The target is an ester cyclase from Agromyces, or possibly one domain of it.

Target sequence: MQREDVVRSLFDDGWNRGDFGPTADWLGDYRVHVGGRTMELDVPRTDALLARWRIGFPDLRFDVHRIVDAGDEIAVHLTLTGTHLGEWNGHAATGNRVSVPHAMFFRFDGDRLTDIWEVVDTGAMDAQLGA

The site is mostly a face of beta strands, where hydrophobic side chains lie among charged ones, bordered by loops and helix. The binder is a 76-residue minibinder that lays two helices across it.

Starting design: DDDEDDDEETREKKRRARRSIRKFAKKAYAVLAILIRIVRALQKAGIITAEQAEKLIEKLIAFTIAAIEIHAWFQQ

The two are predicted to dock like this:
């Protein structure tokens, strides 16, 4: 499996279908960097993160727009979408659609994903949910 | 995988390219984060609408990814 395929599967199988099994051998311990914070993740913690998101957005999915495969580094443009049907960050369900663009940068070391750097338009969700 | 077939000069060139791409992408993402904050500040101030901010941010992200691709291409 090439690294671009791993990245596609992380979203298509993992985030969109709830199955991180196809990429599990690539997901040891990895770090996600966003907004100056770092999360330490593995498969169980990634599953837990997805489960938390699906409380607010049961139909959550990522749509990948472009992947730039540069070997050990992969840059991705993608959008998180969903319908706000449960409580999320203190917001009672609104029924509104959300569309939150992401820029992600994946770093691999051998057959292991080690880091993801994310830039997320968090203000998109605030605007869409009426905050 | 193909690194074992390469001579040391070629392997060092590939390592430099990977480091260059990583450094460029991290800087580009840092700049992108600042630009997104500025656009959302303009929207909160009422200078642009939420729809206008969304369209601009989409273009900023697309441009950033394209710039990384172009940089990576020149490192080959």
């Amino acid at each position: 499996m090439q690294r671009e395929d791993v990245v596609r599967s992380l979203f298509d199988d993992g985030w969109n279908r709830g199955d991180f099994g196809p990429t599990a051998d690539w997901l040891g311990d990895y770090r996600v960097h966003v907004g100056g914070r770092t999360m330490e993740l593995d498969v169980p913690r990634t599953d837990a993160l997805l489960a938390r998101w699906r409380i607010g957005f049961p139909d959550l999915r990522f749509d990948v727009h472009r992947i730039v495969d540069a070997g050990d580094e992969i840059a991705v443009h993608l959008t998180l979408t969903g319908t706000h049907l449960g409580e999320w960050n203190g917001h009672a369900a609104t029924g509104n659609r959300v569309s939150v663009p992401h820029a992600m940068f994946f770093r691999f070391d051998g057959d292991r994903l080690t880091d993801i750097w994310e830039v997320v338009d968090t203000g998109a969700m605030d605007a869409q949910l009426g905050a | 995988d193909d690194d074992e077939d390469d001579d040391e000069e070629t392997r060092e060139k590939k390592r430099r390219a990977r480091r260059s791409i990583r450094k460029f992408a991290k800087k580009a993402y840092a700049v992108l984060a600042i630009l997104i904050r500025i656009v959302r500040a303009l929207q909160k101030a009422g200078i642009i609408t939420a729809e206008q901010a969304e369209k601009l941010i989409e273009k900023l992200i697309a441009f950033t990814i394209a710039a990384i691709e172009i940089h990576a291409w020149f490192q080959q």

All structures and binding effects here are computed rather than measured, and they may be mistaken.

When I36M/E54S is modelled, the complex is stabilized. In the binder's first helix, I36 touches only the target's D121, while the longer, flexible M36 also reaches the hydrophobic V119. In the second helix, E54 grazes the target's S99 and Q128, and S54 has no steady contact. Better packing or the removal of an acid could explain the gain. Both replacements are carried forward.

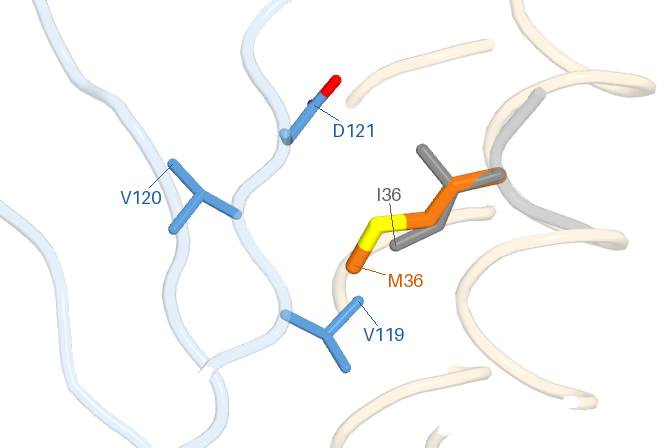
I36M beside the target's V119, V120 and D121, with the old side chain gray, the new one orange and target residues blue. Only one of the repeated predictions is pictured each time, with dashes for its possible hydrogen bonds; the text counts only contacts that most of the models share.

The Q43L variant is seemingly a far weaker binder, with no reliable modelled pose. The binder's Q43 only brushes the target's A127, so its contacts do not explain the loss.

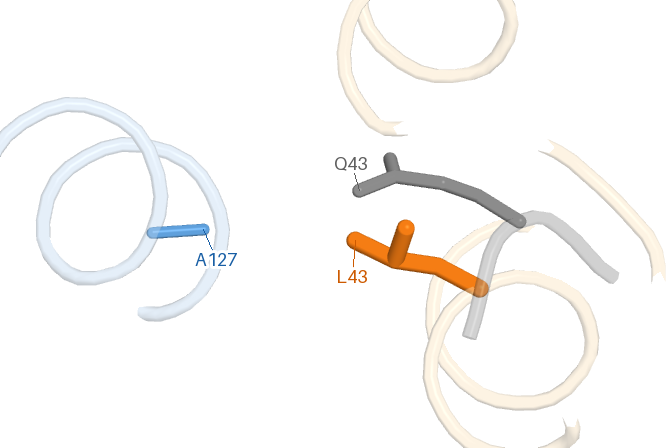
Q43L near the target's A127.

Bearing R40Q/E69M, the binder is predicted to bind much less strongly, and again cannot be placed with confidence. Its R40 forms a salt bridge with the target's D121 and lies against G123 and A124, while its E69 pairs with the target's R66 and touches V68. Neutral side chains give up these charge pairs at opposite ends of the site, though either replacement could dominate.

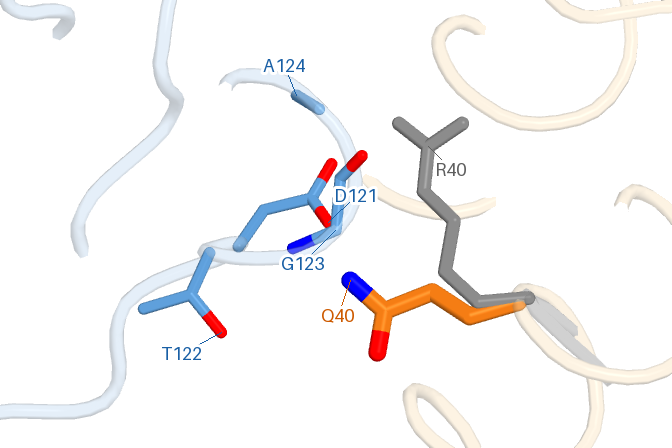
R40Q, laid onto the earlier design's pose, with the target's D121, G123 and A124.

Were the binder to take on E58I, the expected result would be a loss of binding. Its E58 hydrogen-bonds to the target's H77 and rests on P101. Isoleucine keeps the proline contact but cannot make the hydrogen bond, which probably accounts for the loss.

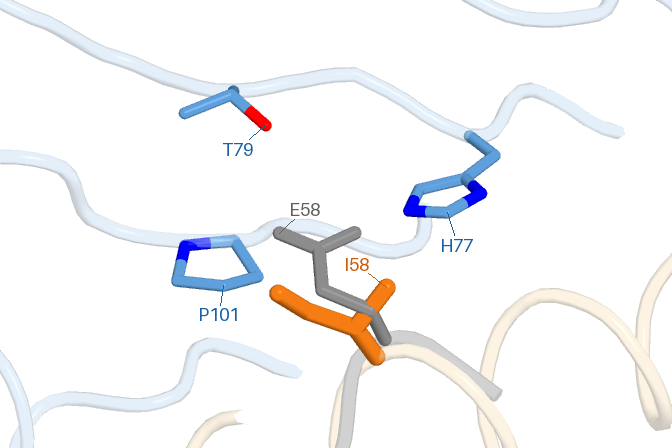
E58I with the target's H77, T79 and P101.

Modelling Y29R stabilizes the complex. In the first helix, Y29 covers the target's A103, M104, F105, W117 and V119 and hydrogen-bonds to the M104 backbone. R29 keeps only F105 and W117, and sits near the like-charged R107. Arginine can lie favorably against aromatic rings, and salt bridges appear from the binder's D1 and R22 to the target's R3 and D72 respectively, but the cause of the gain is uncertain. Y29R joins I36M/E54S in the best design so far.

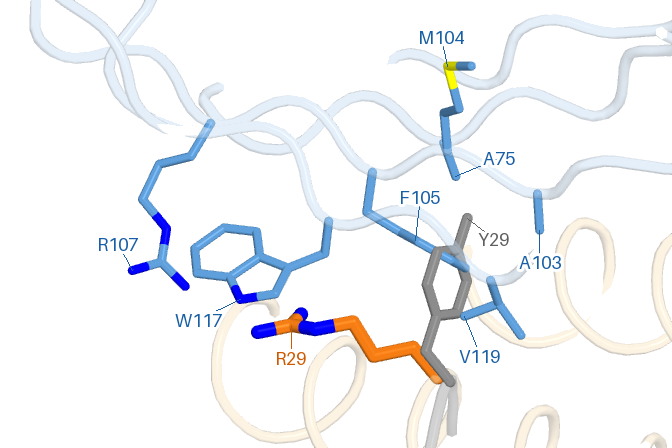
Y29R with the target's M104, F105, R107 and W117.

The R18Q/I61L variant appears no different in modelled binding. The binder's R18 rests on the target's D72, whereas Q18 hydrogen-bonds to the backbone of the target's A70 and D72. In the second helix, the similarly sized L61 keeps I61's contacts with the target's H77, P101 and A103, losing H102. The pair is tolerated but not adopted.

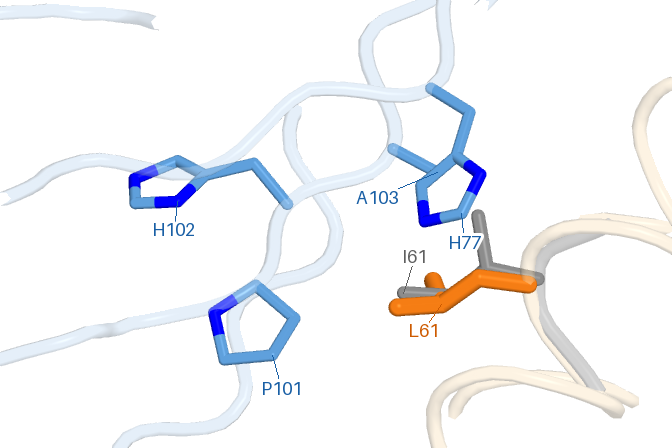
I61L with the target's H77, P101, H102 and A103.

With I61Y, the binder is predicted to bind less strongly. Y61 retains isoleucine's contacts, reaches the target's V119 and hydrogen-bonds to the backbone of V119 and D121. Meanwhile the binder's I57 leaves the target's P101, so the ring may be too bulky to fit without disturbing its neighbors.

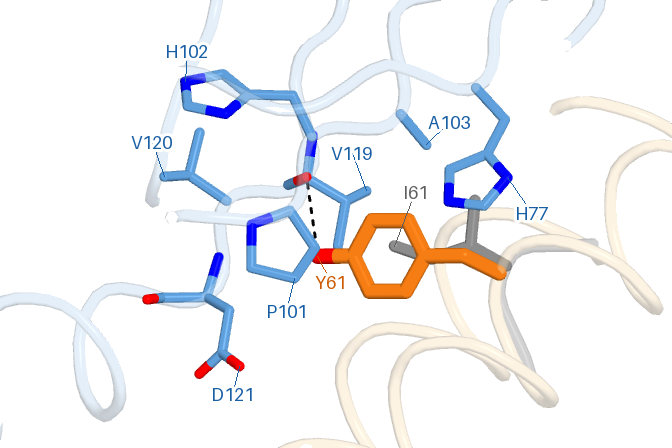
I61Y with the target's H77, P101, V119 and D121.

Taking on R29D would bring a large predicted loss of binding. The short aspartate touches the target's F105 but no longer reaches W117, and the binder's M36 and I57 also lose contacts. A carboxylate is probably a poor cover for this aromatic patch, even with the target's positive R107 nearby.

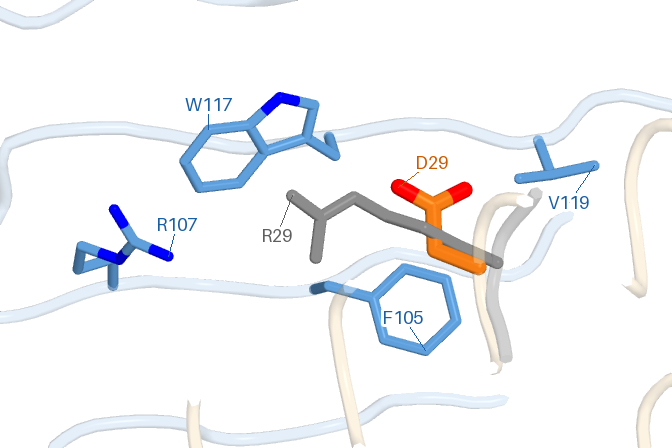
R29D with the target's F105, R107 and W117.

When S54V is modelled, the complex is destabilized. The binder's S54 now skims the target's D121 and A124, and valine merely grazes P101. These faint contacts explain little, though a small polar residue may suit this edge better than a branched hydrophobic one.

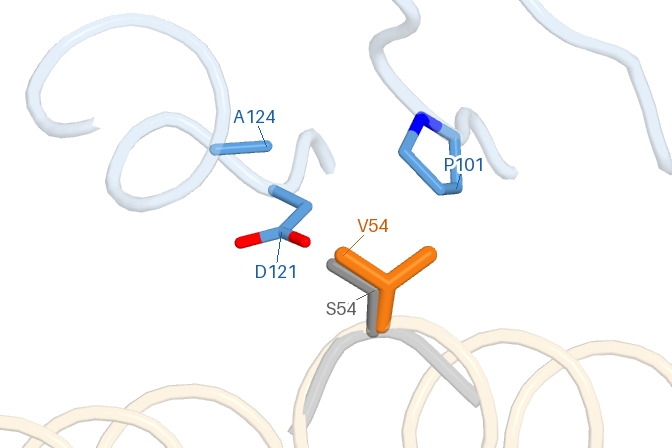
S54V near the target's P101, D121 and A124.

The E58Y/I65W variant is a much weaker binder in the prediction. Y58 touches the target's H65 and H77 but loses the hydrogen bond to H77. The binder's I65 sits among the target's R66, V68, A75, V76 and F105; W65 adds H77, A103 and a hydrogen bond to the A75 backbone. The binder's I61 loses the target's H102 and A103, which suggests crowding, although neither ring can be blamed alone.

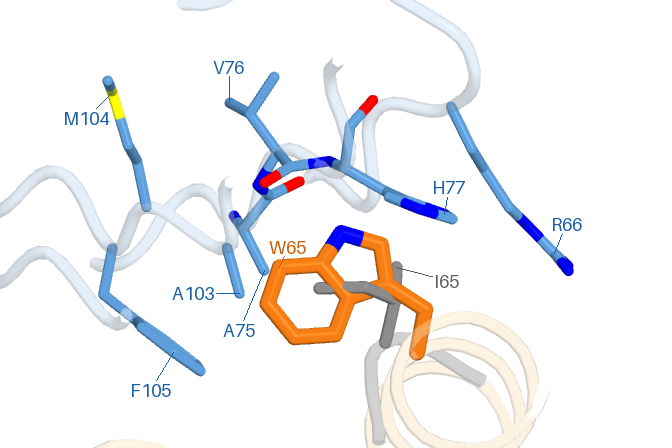
I65W with the target's R66, A75, H77 and F105.

Carrying A50P, the binder is expected to bind with about the same strength. Both residues only brush the target's A127, and this peripheral spot in the second helix apparently tolerates even proline. The replacement is not kept.

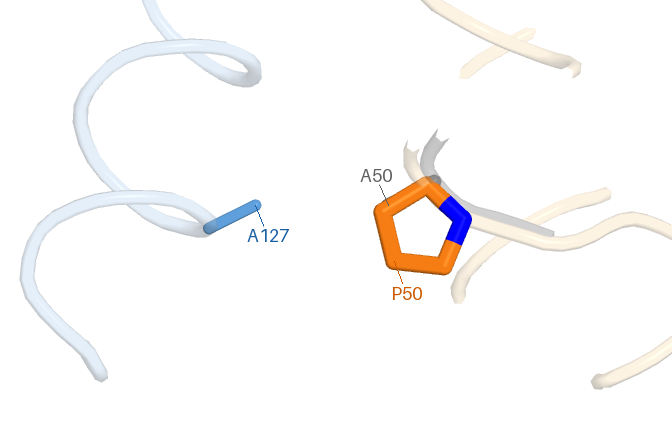
A50P near the target's A127.

Introducing A72L would leave predicted binding essentially unchanged. The binder's A72 and L72 both rest on the target's A70, so the extra bulk finds no new partner. Alanine stays.

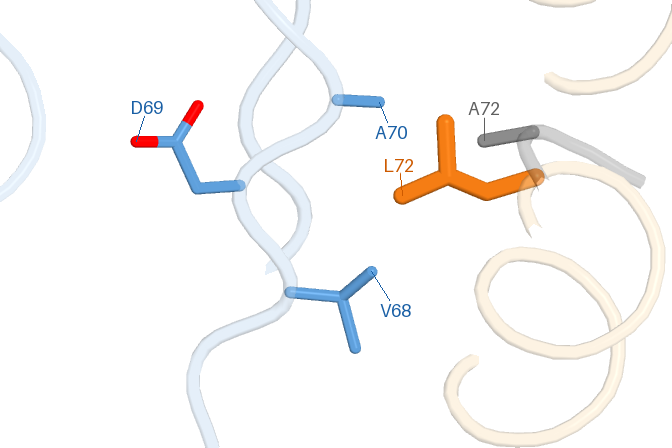
A72L with the target's V68, D69 and A70.

Modelling Q43K/S54R destabilizes the complex. The binder's K43 trades a faint touch on the target's A127 for a salt bridge with D121, and R54 reaches the target's S99 and P101. Since the binder's R40 already pairs with that aspartate, more positive charge may add little, but the contacts do not settle the cause.

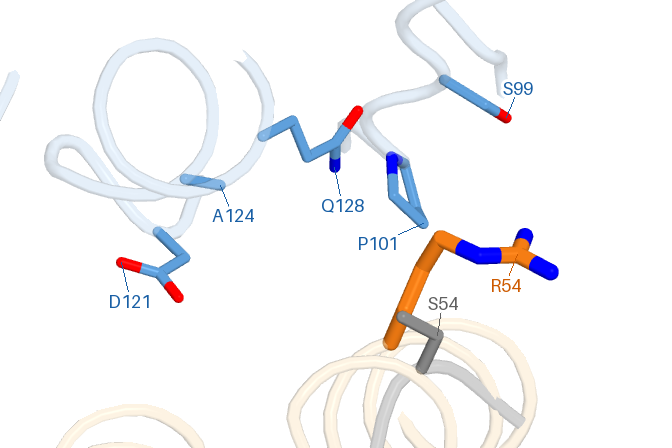
S54R with the target's S99, P101 and D121.

The D1E/A50E variant seems no different as a binder in the model. At the binder's flexible N terminus, E1 keeps the salt bridge to the target's R3 and avoids D1's closeness to the target's acidic D72. E50 rests more fully on the target's A127. These peripheral adjustments are not adopted.

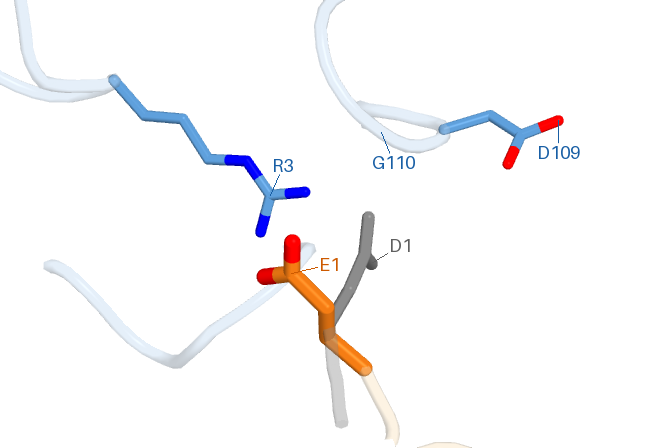
D1E with the target's R3, D109 and G110.

Bearing R29F, the binder has roughly unchanged predicted affinity. Phenylalanine covers the target's F105 and W117, regains A103, M104 and V119, and removes the like-charge pairing with R107. Positive charge therefore seems optional here, though the contacts do not explain why tyrosine fares worse. Arginine is retained.

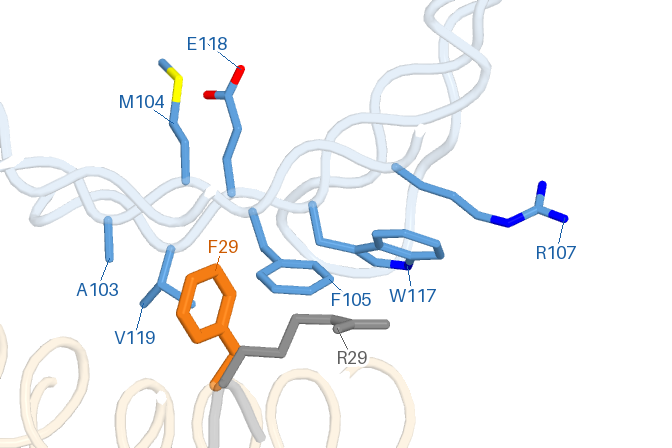
R29F with the target's A103, F105, W117 and V119.

Were the binder to adopt R40K/A72S, predicted binding would weaken. K40 preserves the salt bridge with the target's D121 but loses arginine's contact with G123 and A124. The polar S72 leaves the target's A70 and only grazes its D69. Either loss of packing could matter.

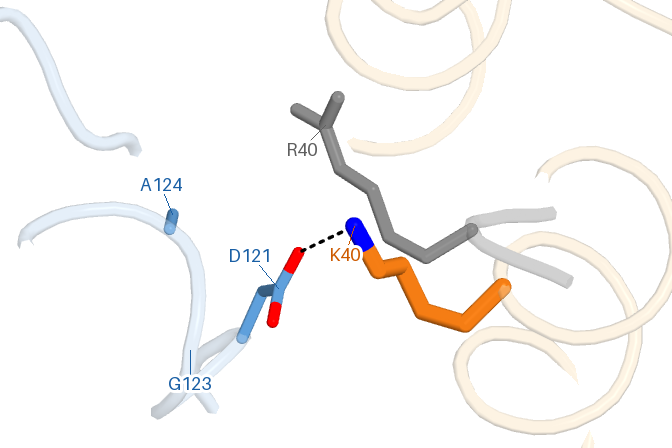
R40K with the target's D121, G123 and A124.

When L32M/R40K is modelled, the complex is less stable. In the first helix, M32 extends leucine's contact with the target's V119 to A103 and F105, while K40 again holds only D121. The shared lysine suggests that arginine's broad guanidinium group matters beyond its charge, although R40K is never tested alone.

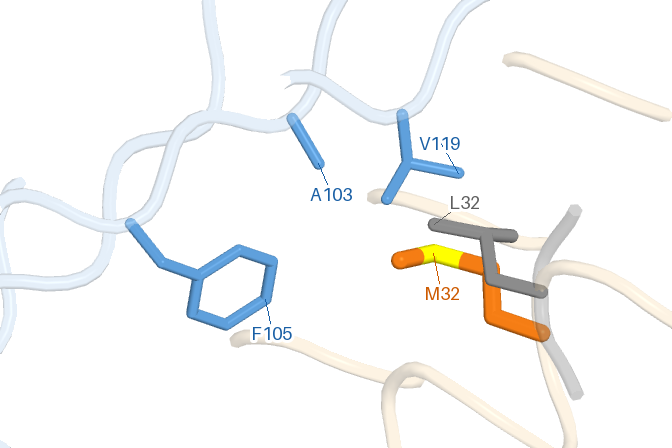
L32M with the target's A103, F105 and V119.

The I57Q/I61F variant is predicted to be a far weaker binder. The binder's I57 lies against the target's P101 and D121; Q57 hydrogen-bonds to D121 but leaves the proline. F61 reaches the target's V119, which the binder's M36 loses. Crowding by a ring would fit the I61Y result, but the polar replacement at 57 may contribute too.

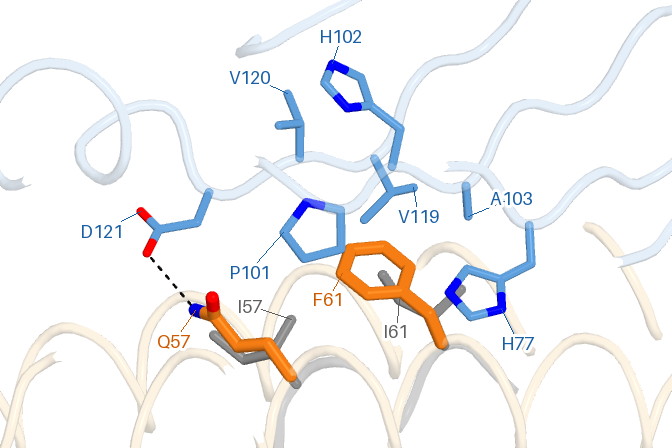
I57Q/I61F with the target's H77, P101, V119 and D121.

The best design overall is I36M/E54S/Y29R, with a confidently modelled interface and far better predicted binding than the start.

Final design: DDDEDDDEETREKKRRARRSIRKFAKKARAVLAILMRIVRALQKAGIITAEQASKLIEKLIAFTIAAIEIHAWFQQ

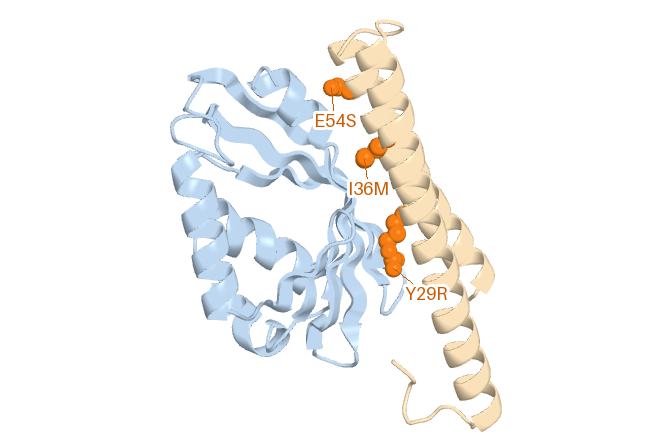
The final complex, with the target pale blue, the binder pale orange and the side chains that differ from the start as orange spheres.

Against this target, the predictions favor a core of medium-sized aliphatic side chains. The binder's L32 and M36 cover the target's V119, I57 and I61 meet its P101 and surroundings, and I65 and I68 rest on its F105. Binder position 29 does best with arginine or phenylalanine over the target's F105 and W117.

Around that core, the predictions favor keeping the binder's R40 against the target's D121, G123 and A124, its E58 hydrogen-bonded to the target's H77, and its E69 paired with the target's R66, though only E58 is tested alone. Serine and glutamine suit binder positions 54 and 43 respectively, despite their faint contacts, while 1, 18, 50 and 72 allow some variation.

The predictions disfavor aspartate at 29, leucine at 43, valine at 54, isoleucine at 58 and tyrosine at 61. Combined replacements also argue against lysine or glutamine at 40, phenylalanine at 61 and tryptophan at 65. Bulkier side chains often touch more of this target without improving predicted binding.